# Fitting a nanobody to the strands of a cupin domain

How does a binder grip a stretch of β-strands where greasy leucines lie among polar side chains and a charged aspartate? It has to cover the hydrocarbon while giving any polar group it buries a partner in place of water. That is the problem posed by this site on the C-terminal cupin domain of a type II phosphomannose isomerase from an Alphaproteobacteria bacterium.

Target sequence: MTLNTAINRVQRYACDLEAYKIGDSDTRPWGSYVVTGVGPLKDGSEYCEKTITLMPGKILSLQSHELRTELWRVEEGTLTVVLNRQRLTLNAGDTLNIPLRSVHCMANLTGYPCKVYEKQTGICREEDIIRYVDAYGRKAQTIDDAKASVTLYREILDEIKS

Starting nanobody: QVQLVESVGGLVQPGDSLRLSCAASGPSSSIGSMAWFRQVPGKEREFVSHINKVDITNYADSVEGRFTISRDSAKRTVYLQMNTLAPEDTAAYYCAANSIIDIYANRESDYDSWGQGTLVTVSS

A model of the two together, with the target as the first chain:
């Protein structure tokens, strides 16, 4: 089985997975999220809106998605982002496009909670995640093609620990 | 939506330089990315350069090394410094904007606000 065959298998099963519902929420080591909107779009795709709370000094996994794009707007605080080969700092009011299959993560290097609005567009499933690095011990993939993103992620981790 | 106003272009000689500006009016939170496109009559509008609110820049291959895009956040203005101009750079130049920060945005469909265009002519 090739890597492309494995990816196609995940894509085929995504339509059978449970869609998000308004009010879906979870508490994670880095903070929490709540789903605030879901629905169809005119082109047959879906959207899902979440409010993410990212606690001081926390970082999410370095990840990508096969079936959705994401739009992030910082509602409160300051967000550190890895997006492919770039490290970005976003302030309240900034909106960032997360392209399909891009390698990305969020981090909060400040002493205050950061709130992020996220709108997913495409086929929106919680299980549509490829994790490259995870600070909290969850399963991660080893991918040479994400090397620059992994380097930036480790640099941010070192900053959090110092 | 923001409104975009380009500076007056001009008629120049080959090898000359020219600087275009594009000033934005409207809510400041509405600008995440700005770009220049150009159009030669009878041809499709083509990407020239892009800059976003966090100063990531991109250039079309045909202008890289000769053109520089920059911005002044205080004046809400983007600039295109065009050096070593050649007759093939003759075109109408259009400023474009989008409220979203994109790290790469080279298609017309990536932008929702457009200027009226300004003519740059490089004599042969």
């Amino acid at each position: 089985m090739t890597l492309n065959t494995a990816i196609n298998r995940v894509q085929r099963y995504a339509c059978d997975l449970e869609a998000y519902k308004i009010g879906d929420s979870d508490t994670r080591p880095w903070g929490s999220y709540v789903v605030t909107g879901v629905g169809p779009l005119k082109d047959g795709s879906e959207y899902c809106e979440k409010t993410i709370t990212l606690m001081p000094g926390k970082i999410l996994s370095l990840q990508s998605h096969e079936l959705r794009t994401e739009l992030w707007r910082v509602e409160e605080g300051t967000l550190t982002v890895v997006l492919n080969r770039q490290r970005l700092t976003l302030n309240a009011g900034d909106t960032l496009n997360i392209p399909l299959r891009s390698v990305h993560c969020m981090a909060n290097l400040t002493g205050y909670p950061c709130k992020v609005y996220e709108k997913q567009t495409g086929i929106c499933r919680e299980e549509d995640i490829i994790r490259y690095v995870d600070a909290y011990g969850r399963k991660a993939q080893t991918i040479d093609d994400a090397k620059a993103s992994v380097t930036l992620y480790r640099e941010i981790l070192d900053e959090i620990k110092s | 939506q923001v409104q975009l106003v380009e500076s007056v272009g001009g008629l120049v000689q080959p090898g000359d330089s020219l600087r275009l500006s594009c000033a934005a009016s409207g809510p400041s939170s509405s600008i995440g990315s700005m770009a220049w496109f150009r159009q030669v009559p009878g041809k499709e509008r083509e990407f020239v350069s892009h800059i976003n609110k966090v100063d990531i820049t991109n250039y079309a291959d045909s202008v890289e090394g000769r053109f520089t895009i920059s911005r002044d956040s205080a004046k809400r203005t983007v600039y295109l410094q065009m050096n070593t101009l050649a007759p093939e750079d003759t075109a109408a130049y259009y400023c474009a904007a989008n409220s979203i920060i994109d790290i790469y945005a080279n298609r017309e469909s990536d932008y929702d606000s457009w200027g009226q265009g300004t003519l740059v002519t490089v004599s042969s």

All structures and binding outcomes here are computed from a model of the interface, not measured. Numbering runs sequentially along each chain and follows no antibody scheme.

At the start, the nanobody's CDR3 loop lies along a target strand. Its Ile101 forms backbone hydrogen bonds with target Thr95 and Asn97, while in CDR2 its Lys53 makes a salt bridge with target Asp94. Every substitution is in the nanobody, and each mutant is compared with its parent, the best design so far.

## The CDR3 strand and neighboring CDR2

What happens when CDR3 takes S99E and I103V? Predicted affinity falls. In the parent, Ser99 grazes target Thr95 and Ile103 rests on target Leu83, but the mutant cannot be placed reliably. Valine may reach the leucine less well, or the new charge may be unwelcome.

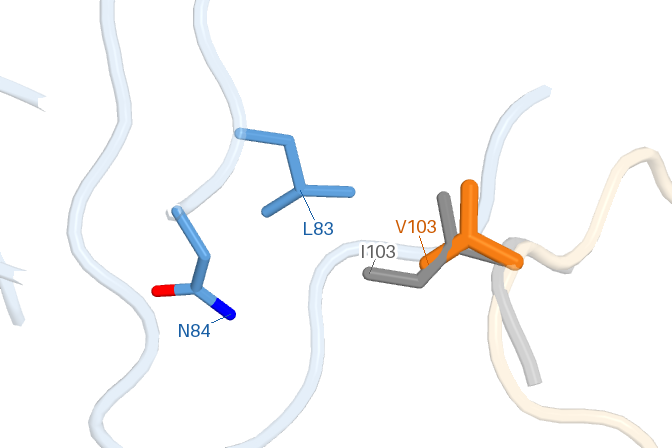
I103V is shown near target Leu83 and Asn84, with the old side chain gray, the new one orange and target residues blue. Each close-up shows one of several predicted models, with close polar atoms joined by dashes; the description keeps to bonds found in a majority of the models.

How do I100E, I101L and I103S fare together? They are predicted to weaken binding. The parent's isoleucines cover much of the site: Ile100 meets target Leu71 and Asn97, Ile101 lies over target Asp94, Thr95 and Leu96, and Ile103 meets target Leu83. No dependable pose remains, plausibly because glutamate and serine are poor partners for leucines.

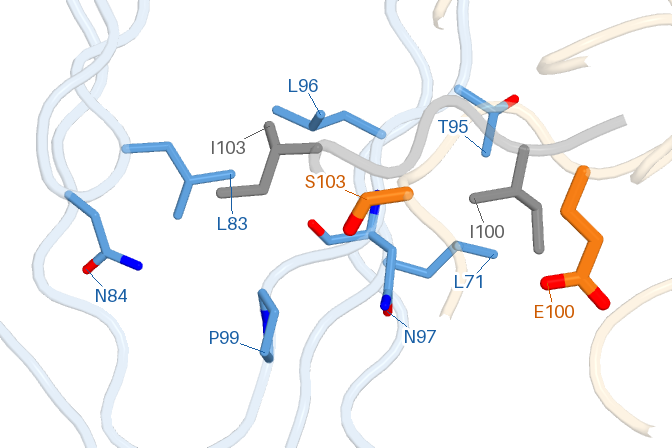
I103S and I100E are laid onto the parent's pose near target Leu71, Leu83 and Asn97.

What about V54Y in CDR2, paired with I103V? This pair is predicted to diminish binding. The parent's Val54 only brushes target Leu88, Thr89 and Leu90, and where tyrosine would sit is uncertain. Since the side chain facing target Leu83 also shortens, the tyrosine cannot be judged alone.

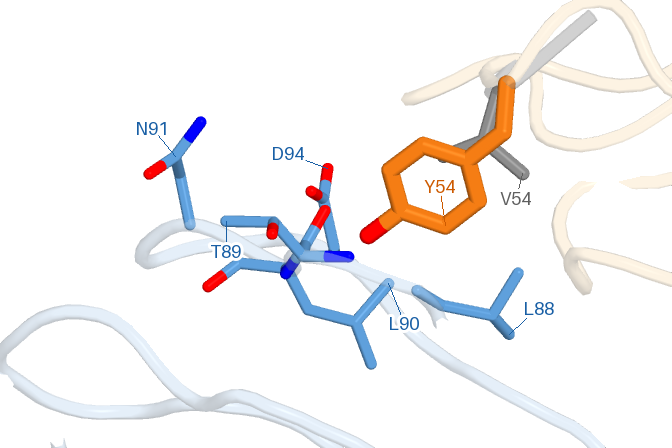
V54Y is overlaid on the parent's pose beside target Leu88, Thr89 and Leu90.

What follows from I100L, I101H and D102E? Predicted affinity drops. All three original residues engage target Asn97, Asp102 through a hydrogen bond, and the mutant finds no clear placement. Isoleucine branches close to the backbone and favors an extended strand, so replacing two of them may loosen the strand pairing.

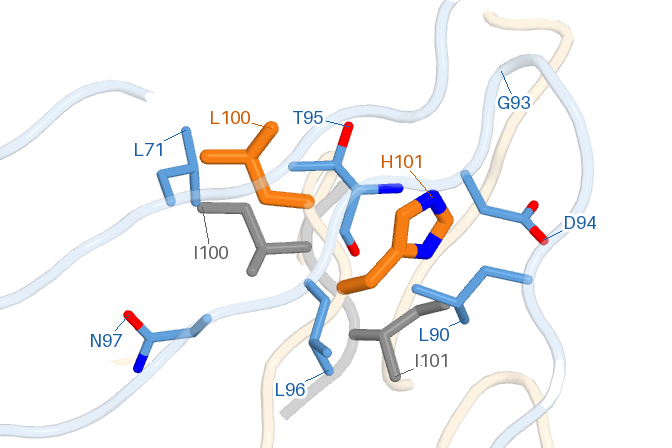
I101H and I100L appear on the parent's pose with target Leu71, Thr95, Leu96 and Asn97.

And I101V with D102P? These substitutions are predicted to weaken binding. The parent's hydrogen bonds to target Thr95 and Asn97 give way to an uncertain pose. Valine keeps the branching of isoleucine with less surface, while proline lacks an amide hydrogen and restricts the backbone, which could distort the paired segment.

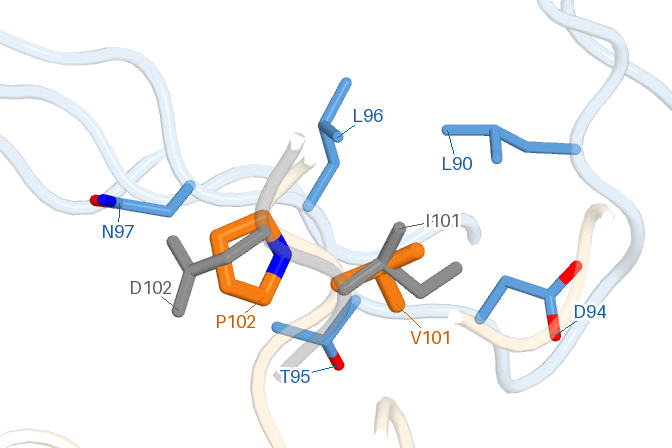
I101V and D102P are set on the parent's pose alongside target Asp94 through Asn97.

## CDR1 and CDR2 alongside the strand

What do S30R, V54F and Y104E do, one in each CDR? Predicted affinity rises sharply, and this mutant becomes the parent. Where Ser30 has no lasting contact, Arg30 forms a salt bridge with target Asp94, hydrogen bonds to the backbone of target Ala92 and Gly93, and leans on that glycine. Phe54 turns valine's light touch into packing against target Leu88, Thr89 and Leu90.

Glu104, like the tyrosine before it, makes no steady contact. Elsewhere, the nanobody's Asp102 settles against target Asn97, and its Lys53 stops packing against target Asp94 but keeps the salt bridge. A cation beside a carboxylate and a ring over leucines are both plausible sources of the gain, though neither is tested alone.

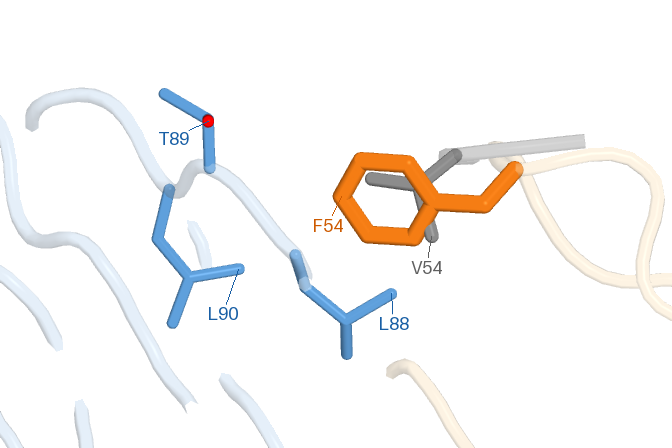
V54F is shown with target Leu88, Thr89 and Leu90.

How does this parent respond to I101T, D102Y and I103Y? The trio is predicted to weaken binding greatly. The replaced residues cover target Asp94 through Asn97 and Leu83, and no trustworthy arrangement emerges without them. Threonine puts a hydroxyl where there was hydrocarbon, and two adjacent tyrosines may be too bulky.

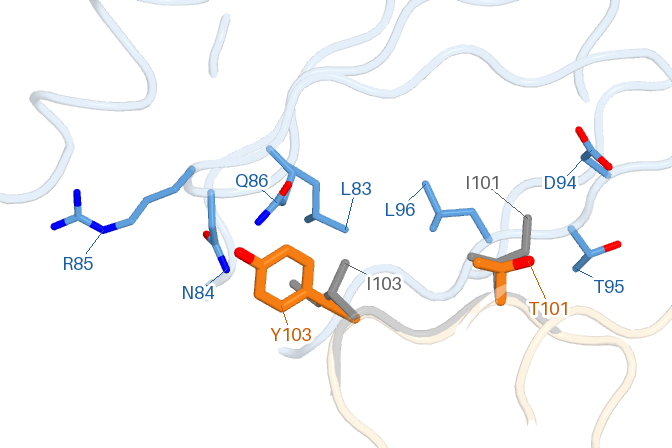
I101T and I103Y are laid onto the parent's pose near target Leu83, Gln86 and Asp94 through Leu96.

What if R30S and F54V are combined with I100E? Predicted affinity falls steeply. The two reversions remove the arginine that pairs with target Asp94 and the ring that covers target Leu88 and Leu90, while glutamate brings charge to the position facing target Leu71. Any of these could explain why the mutant has no settled pose.

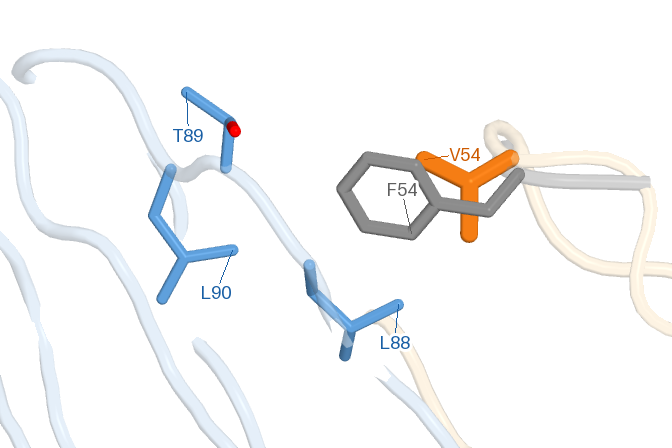
F54V appears on the parent's pose beside target Leu88, Thr89 and Leu90.

Where do F54M and D102P lead? They are predicted to diminish binding severely, and the mutant's contacts cannot be assigned. Methionine is hydrophobic but flexible, and may cover target Leu88 and Leu90 less well than a flat ring. Proline again replaces a partner of target Asn97, so backbone strain is another candidate.

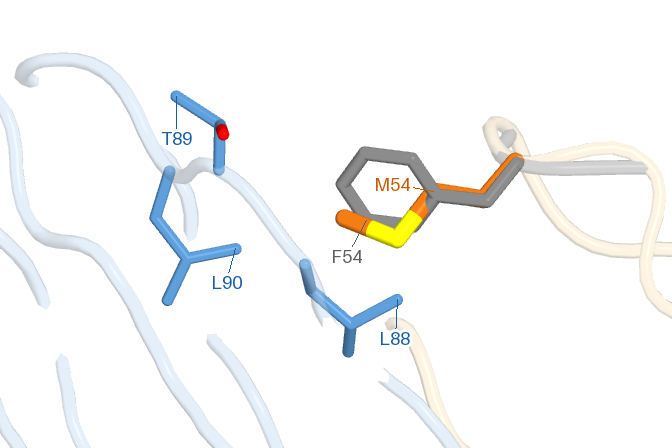
F54M is overlaid on the parent's pose with target Leu88, Thr89 and Leu90.

## The far end of the CDR3 strand and its flanks

What is the effect of D102S with I103L? The pair is predicted to boost binding, and both substitutions carry forward. Ser102 only skims target Asn97, giving up aspartate's hydrogen bond and packing. Leu103 keeps the contact with target Leu83 and also reaches target Gln86. Leucine branches farther from the backbone, which may suit this spot, and shedding a charge may make position 102 cheaper to bury.

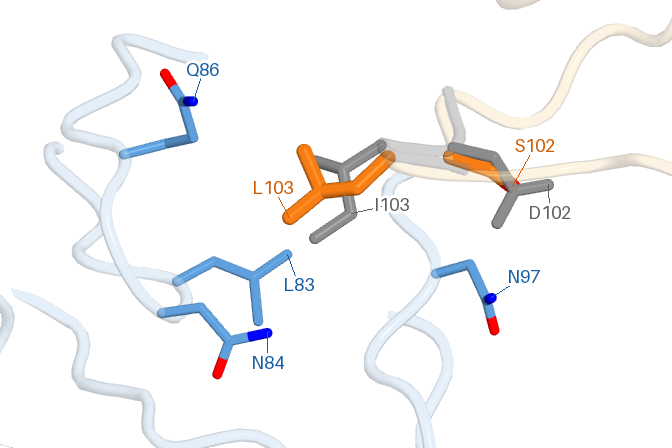
I103L and D102S are shown with target Leu83, Gln86 and Asn97.

How about I100F, S102Y and L103M? Predicted affinity falls a long way. In the parent, Ile100 nestles against target Leu71, Thr95 and Asn97, and Leu103 against target Leu83 and Gln86. The mutant has no convincing fit although both positions stay hydrophobic, which suggests that shape matters or that the tyrosine crowds the strand.

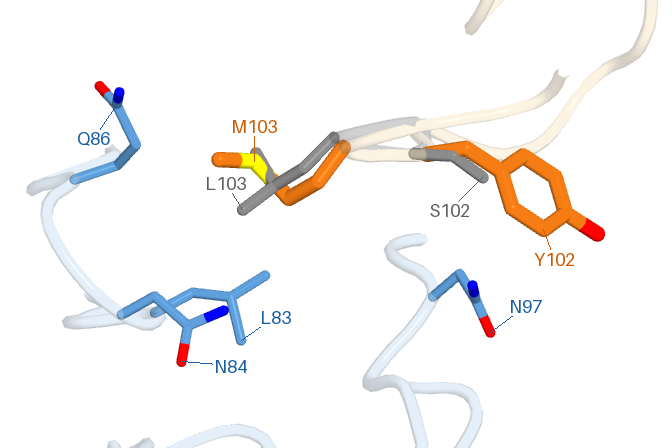
L103M and S102Y are set on the parent's pose near target Leu83, Gln86 and Asn97.

What comes of N98T, N106S and R107S, also in CDR3? They are predicted to strengthen binding, and the mutant becomes the parent. None of these positions holds a steady target contact before or after, and the nanobody's Ile100 loses its packing against target Thr95. The contacts do not explain the gain, though an effect on loop shape is possible.

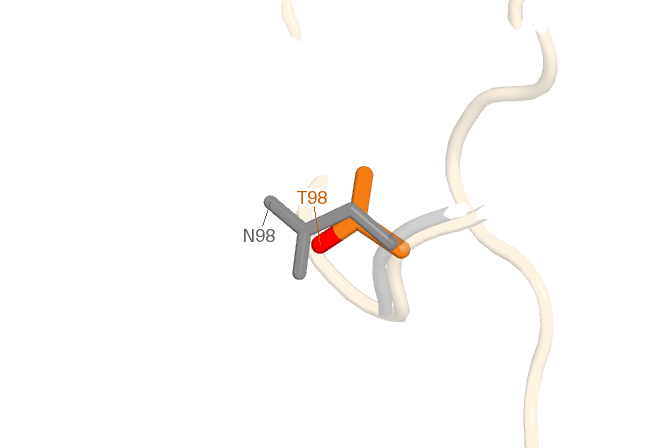
N98T is shown with no target residue close enough to be drawn.

## Contacts across the three loops

What do F54G, I56Y and I100G bring? They are predicted to weaken binding markedly, and the mutant cannot be positioned with confidence. The glycines strip away side chains covering target Leu88 and Leu90 on one side and Leu71 and Asn97 on the other, probably loosening both loops too. Tyrosine also replaces the CDR2 isoleucine that rests on target Gln86.

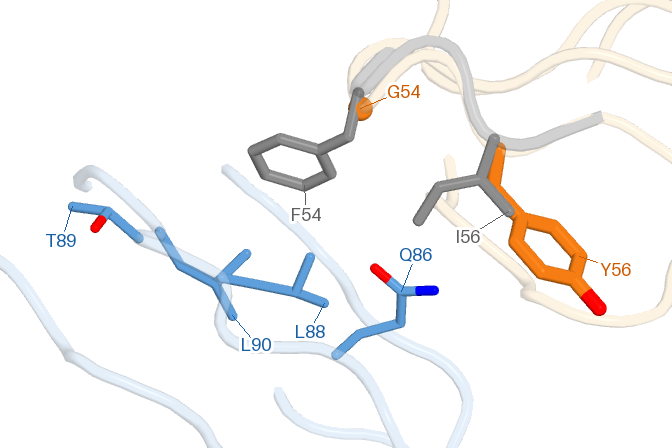
F54G and I56Y appear on the parent's pose with target Gln86, Leu88, Thr89 and Leu90.

How does a mutant with R30S, I56N and S102W compare? Its predicted affinity falls far below the parent's, with no reliable pose. Serine is too short to copy arginine's reach to target Ala92 and Gly93, and has no charge for target Asp94. Asparagine may also pack less well against target Gln86, and tryptophan may crowd target Asn97.

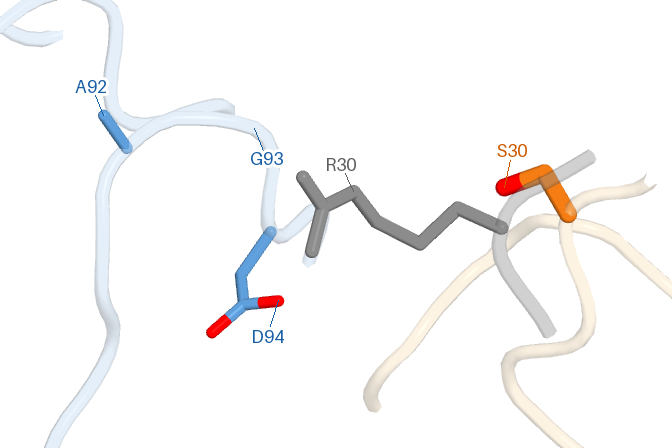
R30S is laid onto the parent's pose near target Ala92, Gly93 and Asp94.

And R30V together with I101Q? The combination is predicted to diminish binding sharply. Valine cannot supply arginine's salt bridge or side-chain hydrogen bonds, and glutamine puts a flexible polar group where isoleucine covers target Asp94 through Leu96. The mutant's placement is unresolved, and either loss could be responsible.

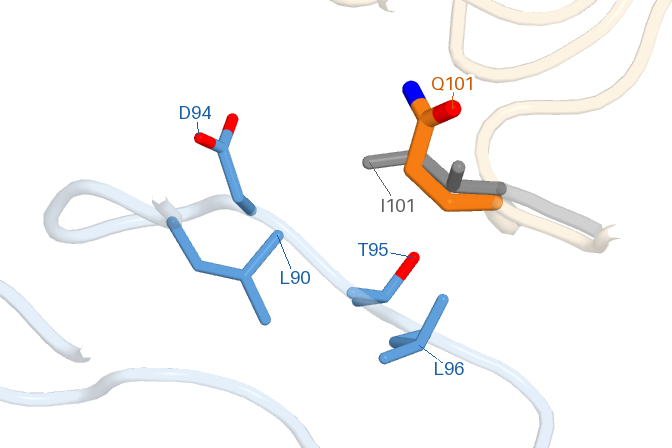
I101Q is shown with target Leu90, Asp94, Thr95 and Leu96.

## The whole interface

The best design carries S30R, V54F, N98T, D102S, I103L, Y104E, N106S and R107S. Its predicted binding is far stronger than that of the starting nanobody, and its interface is modelled with confidence.

Final nanobody: QVQLVESVGGLVQPGDSLRLSCAASGPSSRIGSMAWFRQVPGKEREFVSHINKFDITNYADSVEGRFTISRDSAKRTVYLQMNTLAPEDTAAYYCAATSIISLEASSESDYDSWGQGTLVTVSS

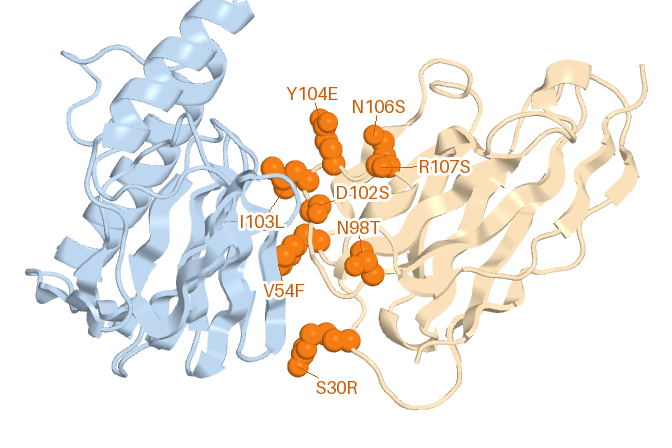
The final complex is shown with the target pale blue, the nanobody pale orange and side chains that differ from the start as orange spheres.

What does this target want from a binder? The predictions favor a CDR3 strand whose Ile101 pairs, backbone to backbone, with target Thr95 and Asn97. Branched aliphatic side chains flank it: Ile100 against target Leu71 and Asn97, and Leu103 against target Leu83 and Gln86. A small serine serves at position 102, without a hydrogen bond to the target.

Around that strand, they favor positive charges, Arg30 and Lys53, for target Asp94, with the arginine also bonding to the nearby backbone. Hydrophobic CDR2 residues complete the interface, Phe54 over target Leu88 and Leu90 and Ile56 against target Gln86.

The predictions disfavor mutants with polar residues or glycine at the hydrophobic positions, proline or large rings at 102, or the loss of Arg30. Because every mutant changes several residues, these preferences are inferred from combinations.